# Reading a minibinder's interface with a thymidylate kinase-like domain

The starting design is a 71-residue minibinder that lays its first strand alongside a strand of its target, a thymidylate kinase-like domain-containing protein from the Parcubacteria group. All structures and binding effects here are computed, and none has been measured.

Target: MFICLEGIAGSGKTTQTKLLADYLKNVKKKEIFTSAVYEGERRKVVSDFMNASGIKLDQNAVMFLFQALHAAQYHEVKNALSINKTVIADRWRYSFFAHHVYQDTFGKNENLMFQLDLLAYRSLEPVSIPPKLRHSL

Starting binder: DDDDGFQIDVEDDDGNKASFRLSEKITIVIIELRKDAVILTNKKGKTVAIPFNKPPVEIDEDDDGDLVIVN

The two are predicted to dock like this:
Amino acid sequence: MFICLEGIAGSGKTTQTKLLADYLKNVKKKEIFTSAVYEGERRKVVSDFMNASGIKLDQNAVMFLFQALHAAQYHEVKNALSINKTVIADRWRYSFFAHHVYQDTFGKNENLMFQLDLLAYRSLEPVSIPPKLRHSL
Amino acid sequence: DDDDGFQIDVEDDDGNKASFRLSEKITIVIIELRKDAVILTNKKGKTVAIPFNKPPVEIDEDDDGDLVIVN
Repeated sequence: MFICLEGIAGSGKTTQTKLLADYLKNVKKKEIFTSAVYEGERRKVVSDFMNASGIKLDQNAVMFLFQALHAAQYHEVKNALSINKTVIADRWRYSFFAHHVYQDTFGKNENLMFQLDLLAYRSLEPVSIPPKLRHSL
Repeated sequence: DDDDGFQIDVEDDDGNKASFRLSEKITIVIIELRKDAVILTNKKGKTVAIPFNKPPVEIDEDDDGDLVIVN
């Protein structure tokens, strides 16, 4: 089973992730892998990289660093699913678009961003973006 | 904006998919996969069934605390 949650910060997503994980683990006795792509040691390394020069990093470098986090997430999630764990992803492929495409950083390059998404998540179908979620991010 | 909620996407082991949006006021405490649907239970013990392989839906909570599908 694969569950992912997408939404803005402060939307209750983290609390909801914990409640569902606790139920599946403690009541349904599932082995759980939780993937939080924008948290943990890799995210901290990205933050340290972005701040290392004291000069604001360019938009392409920032986008590549965050896409590296997404590619690493794919690998971990694929591995967890291959050993029959239930995966709960706190953010998935759509969060890349929300931060880099729909906030006008790379909006005119949307086709390129879809290609980068396919590269990071290569063995999965292209993301389907609900119109309402597209506007809330 | 009314969209302070978030989306949940669920895929079972057979590749069946369900997508739904929860408003910020809703908390789901139980998720159960059935053959043809995802069953959600809120803090008040009310349930809703979301069929697999259908367009995404929005879930709301009415004045009695019942979960309702809003398209």

Binder Q7, D9 and E11 make backbone hydrogen bonds with target E6, C4 and F2. Between them, binder I8 and V10 rest on target L5 and I3, while binder F6 lies against target L5, S11, G12, K13 and Q16. The binder's third strand meets target M1 and the helix bearing L20, Y23 and L24. Each step modifies the baseline, the best design so far, and is compared with it.

## Step 1: D3E

Q: What follows from lengthening an acidic side chain in the binder's opening loop with D3E?

A: Predicted affinity falls, so D3 stays. It touches target S136, whereas the variant cannot be placed reliably, leaving the cause unclear.

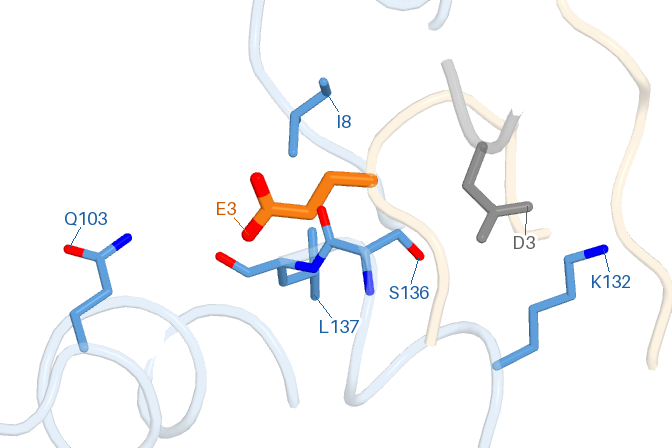
D3E overlaid on the earlier pose near target K132 and S136, with the old side chain gray, the new one orange and target residues blue. Only one of the repeated predictions is pictured each time, with dashes for its possible hydrogen bonds; some don't hold up in repeat predictions, and the text doesn't count them.

## Step 2: Q7W

Q: How does Q7W, a large aromatic on the binder's first strand, fare?

A: It is predicted to improve binding and joins the baseline. The backbone hydrogen bond to target E6 persists, while packing against target P130 disappears. These contacts do not explain the gain.

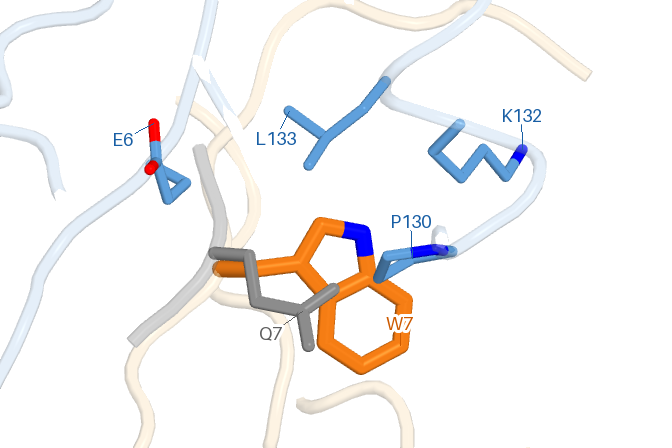
Q7W beside target E6, P130, K132 and L133.

## Step 3: I30W

Q: What does tryptophan do on the binder's third strand, as I30W?

A: The modelled interaction gets much weaker, and the substitution is dropped. I30 lies against target Y23, but the variant has no dependable placement. The bulky ring may be hard to fit beside this helix.

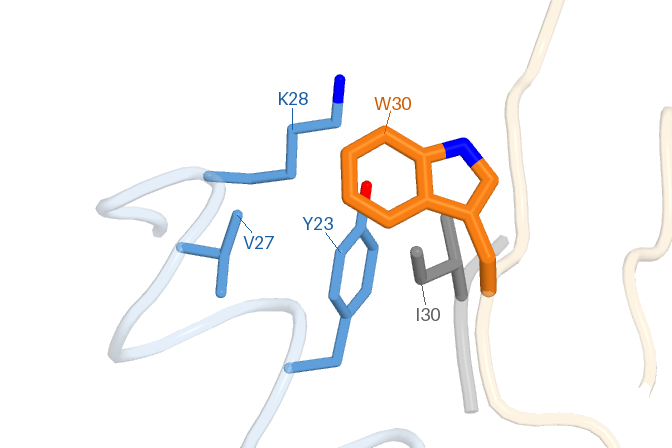
I30W with target Y23, V27 and K28.

## Step 4: D13L

Q: What if D13L makes a binder loop position hydrophobic?

A: The predicted effect is negative, so D13 remains. Aspartate hydrogen-bonds to the backbone of target M1, which leucine only grazes. A polar contact seems to be traded for a greasy side chain with little to cover it.

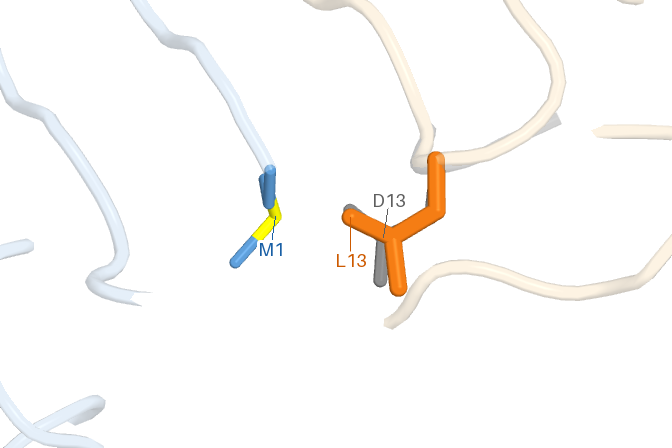
D13L next to target M1.

## Step 5: I30D

Q: How does a small, charged residue do at binder position 30, with I30D?

A: Predicted affinity rises, and I30D is carried forward. Aspartate still meets target Y23 and adds packing and a salt bridge with target K28, suggesting that complementary charge suits this spot better than bulk. Elsewhere, binder V10, T27 and V29 gain contacts with target M1, L19 and Y23, respectively, while binder D13 and I31 lose theirs with target M1 and L24.

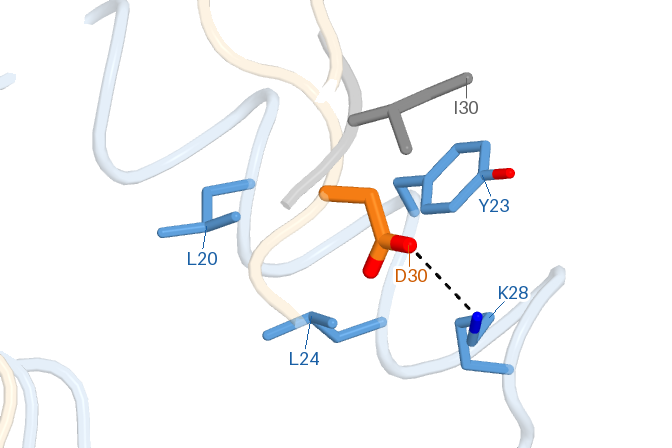
I30D among target L20, Y23, L24 and K28.

## Step 6: I8T and E32L

Q: What comes of pairing I8T on the binder's first strand with E32L on its third?

A: The pair is expected to reduce affinity and is set aside. Threonine only skims target I3, C4 and L5, where isoleucine packs against L5, and leucine gives up E32's salt bridge to target K28. Either loss could be responsible.

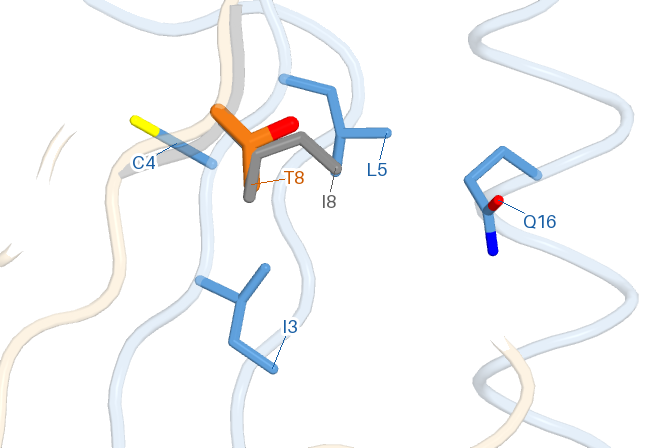
I8T facing target I3, C4 and L5.

## Step 7: I8H and L33A

Q: And if the binder takes I8H together with L33A?

A: Predicted affinity falls sharply, and neither is kept. Histidine still rests on target L5, but alanine hardly reaches target M1, which L33 covers. Lost hydrophobic cover or a polar ring in a nonpolar spot may be to blame. New hydrogen bonds from binder D9 and D13 to target Y94 and M1 do not compensate.

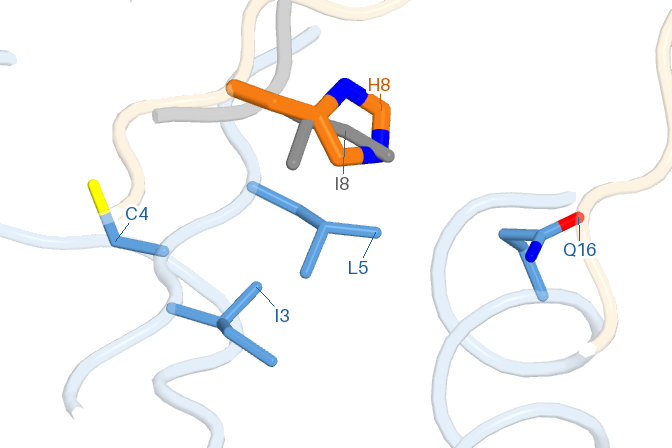
I8H alongside target I3, C4 and L5.

## Step 8: I31Y

Q: What happens when I31Y puts a ring on the binder's third strand?

A: It is predicted to impair binding, so I31 stays. Isoleucine spans target I3 and L20, joining strand to helix, while tyrosine holds only L20. Binder V10, T27 and V29 also lose contacts, suggesting that the larger residue disturbs the surrounding fit.

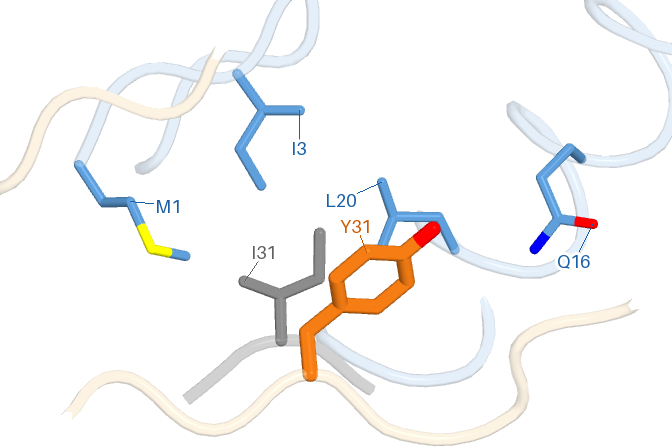
I31Y near target M1, I3 and L20.

## Step 9: D1F and I28T

Q: How do two binder loop substitutions, D1F and I28T, act together?

A: The predicted effect is strongly negative, and both are discarded. Position 1 has no lasting target contact either way. T28 lies against target T15 and L19 in a shifted pose, and the backbone hydrogen bond to target Q16 passes from binder position 28 to V29. The shift may be costly, but neither substitution can be singled out.

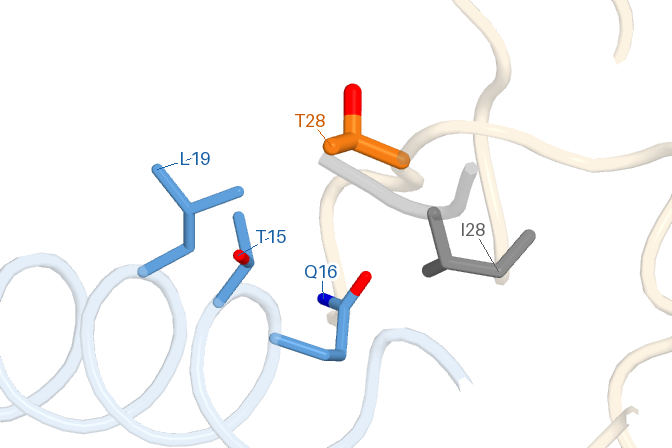
I28T with target T15, Q16 and L19, the old binder overlaid on the new pose.

## Step 10: D4Y

Q: What does D4Y do in the binder's opening loop?

A: Predicted affinity holds about level, and the baseline stands. Both side chains merely brush target S11, so the ring apparently finds little to grip.

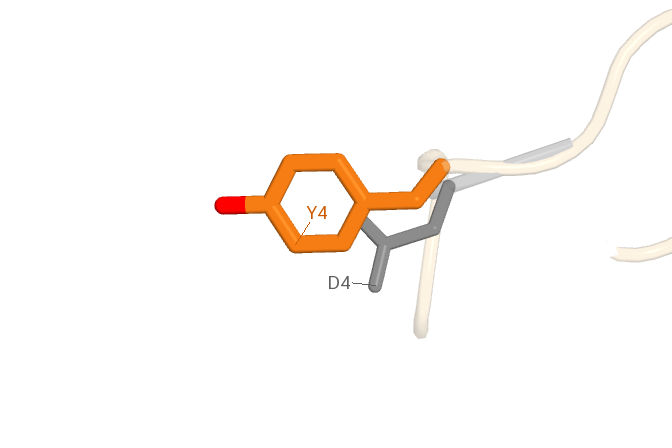
D4Y, with no target residue near enough to draw.

## Step 11: E11M

Q: What is the effect of removing a charge from the binder's first strand with E11M?

A: The modelled interaction is about as strong as before, so E11 stays. Methionine keeps both the backbone hydrogen bond and the packing with target F2, neither of which requires a charge. Binder D9 stops packing against target C4.

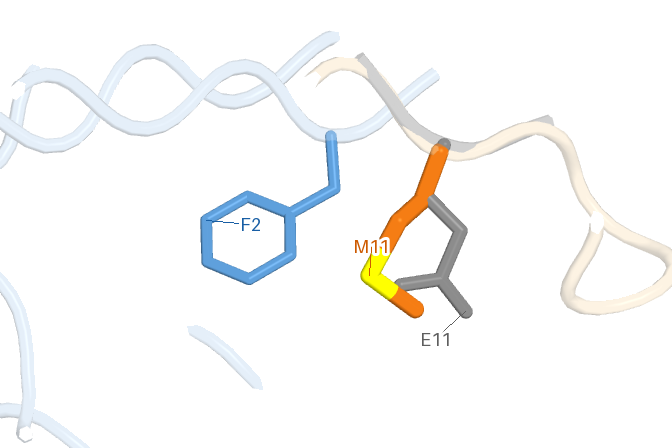
E11M beside target F2.

## Step 12: I28L

Q: How does moving a side-chain branch in a binder loop, with I28L, play out?

A: The predicted effect is neutral, and I28 is retained. Both residues bond to target Q16 through the binder's backbone, which may explain the tolerance.

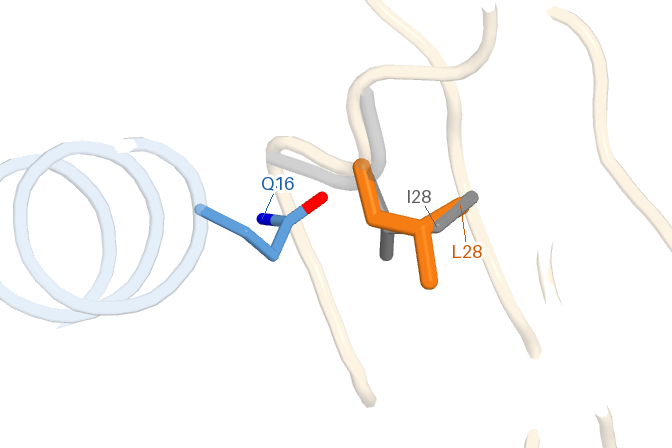
I28L next to target Q16.

## Step 13: D2Y

Q: What about D2Y, near the binder's amino terminus?

A: Little change in affinity is expected, and the baseline holds. Neither residue settles against the target.

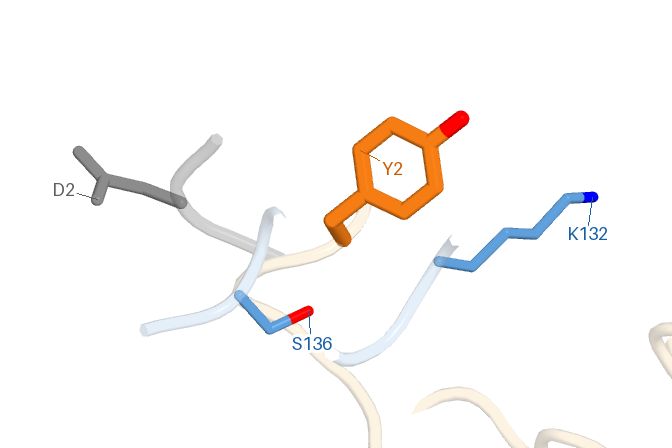
D2Y near target K132 and S136, the old binder overlaid on the new pose.

## Step 14: I28F

Q: What does an aromatic ring do at binder position 28, as I28F?

A: Predicted binding is essentially unchanged, and it is not adopted. Phenylalanine keeps the backbone bond and adds packing against target Q16 and L20. However, binder F6, I8 and T27 lose contact with target G12, L5 and L19, perhaps cancelling any benefit.

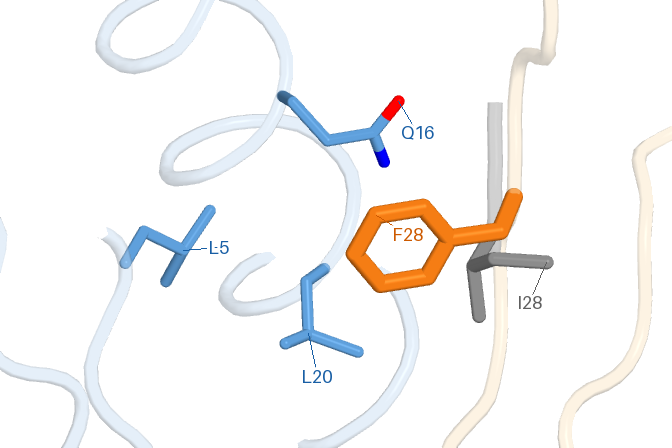
I28F among target L5, Q16 and L20.

## Step 15: E11D

Q: What if E11D shortens the acid on the binder's first strand?

A: Modelled affinity scarcely moves, leaving the baseline in place. Aspartate preserves the backbone bond and packing with target F2. Binder D13 regains its hydrogen bond to target M1, to no evident advantage.

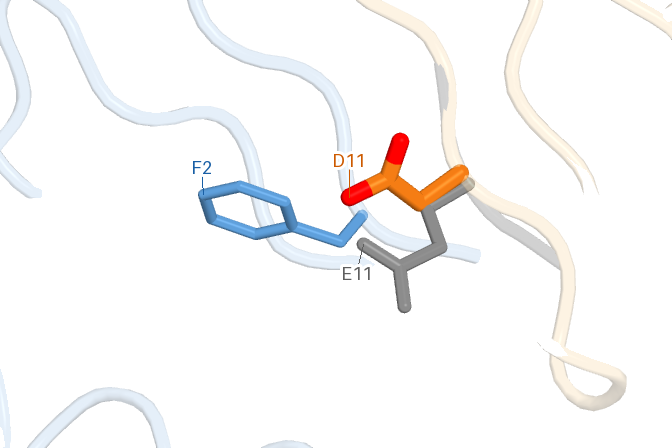
E11D with target F2.

## Step 16: D9E and V29K

Q: How do D9E on the binder's first strand and V29K on its third work together?

A: They are expected to enhance affinity, and both enter the baseline. E9 keeps the backbone bond to target C4 but trades packing there for packing and a hydrogen bond with target Y94, plausibly through its longer reach. K29 rests on target Y23 as valine does, and binder P56 gains contact with target P130. Neither substitution is tested alone, so the credit belongs to the pair.

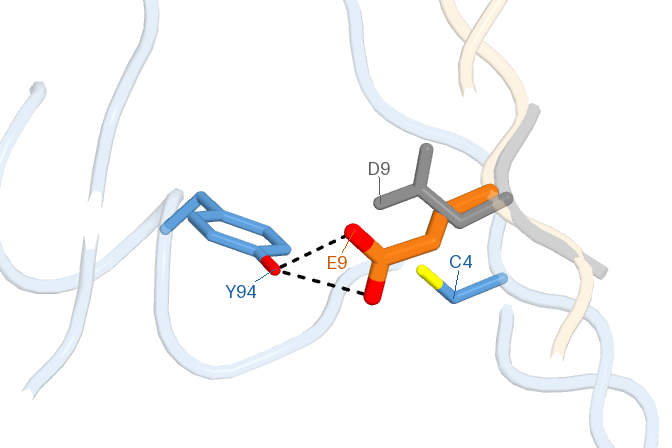
D9E with target C4 and Y94.

## Step 17: E58K

Q: What follows when E58K reverses a charge on the binder's sixth strand?

A: Predicted affinity stays much the same, and E58 remains. The salt bridge to target K132 vanishes and lysine finds no stable partner, suggesting that this ion pair contributes little.

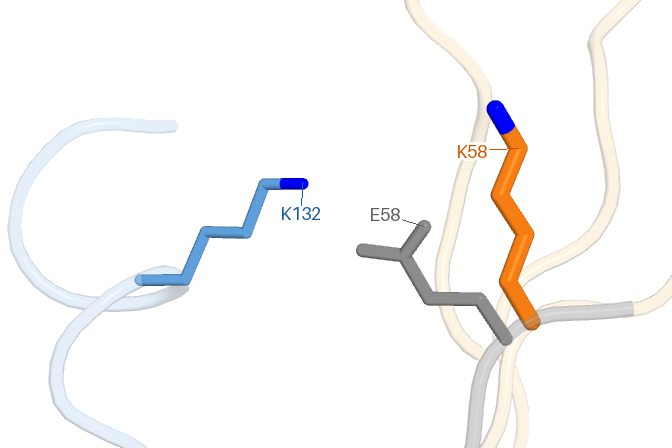
E58K near target K132.

## Step 18: I28Q

Q: How does a polar amide do in the binder's loop, with I28Q?

A: No clear change in binding is predicted, so I28 stays. Glutamine keeps the backbone bond to target Q16 and touches target L20, while binder E9 gains packing with target C4. As with leucine and phenylalanine, the backbone seems to matter more than the side chain.

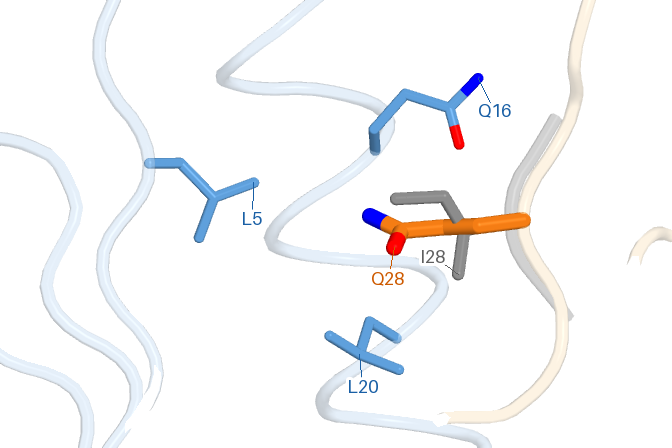
I28Q beside target L5, Q16 and L20.

## Step 19: F6Y and E11D

Q: What do F6Y and E11D, both on the binder's first strand, do in combination?

A: The modelled interaction is comparable, and the baseline is unchanged. Y6 keeps F6's contacts with target L5, K13 and Q16, adds target S11 and G12, and hydrogen-bonds to Q16. D11 holds target F2 as before. Here, extra contacts bring no predicted gain.

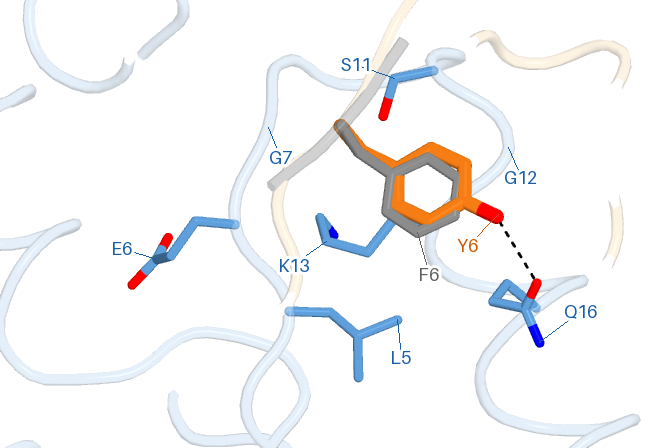
F6Y among target L5, S11, G12, K13 and Q16.

## The resulting design

The best design carries Q7W, D9E, V29K and I30D. It is predicted to bind far better than the start, with a confidently modelled interface. In this complex, binder W7 also lies against target K132 and L133 and hydrogen-bonds to target S136, a possible clue to its benefit.

Final binder: DDDDGFWIEVEDDDGNKASFRLSEKITIKDIELRKDAVILTNKKGKTVAIPFNKPPVEIDEDDDGDLVIVN

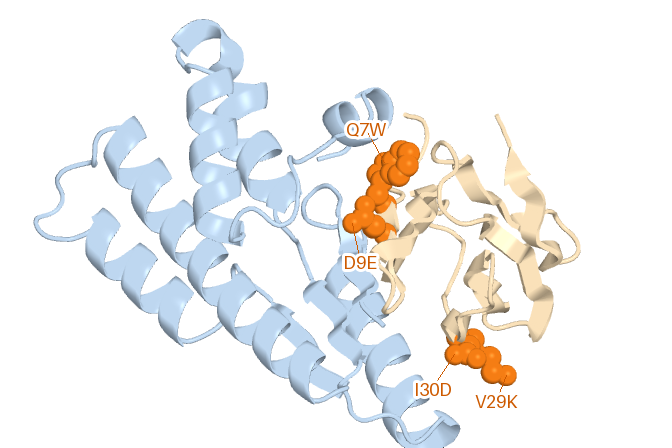
The whole final complex, with the target pale blue, the binder pale orange and side chains that differ from the start as orange spheres.

## What this target wants from a binder

The predictions favor a strand whose positions 7, 9 and 11 pair with the backbone of target E6, C4 and F2. Tryptophan is preferred to glutamine at binder position 7, while position 11 accepts glutamate, aspartate or methionine. Binder E9, reaching target Y94, is favored in combination with K29.

Hydrophobic binder residues F6, I8, V10, I31 and L33 cover target M1, I3, L5 and L20. Beside that patch, the predictions favor a small acid at binder position 30, which joins binder E32 in pairing with target K28. Binder position 28 tolerates varied side chains where its backbone bond to target Q16 survives, and the charge at binder position 58 appears dispensable.

The models argue against tryptophan at binder position 30, tyrosine at 31, leucine at 13 and glutamate at 3. They also disfavor I8T with E32L, I8H with L33A, and D1F with I28T, although the blame within each pair is unresolved.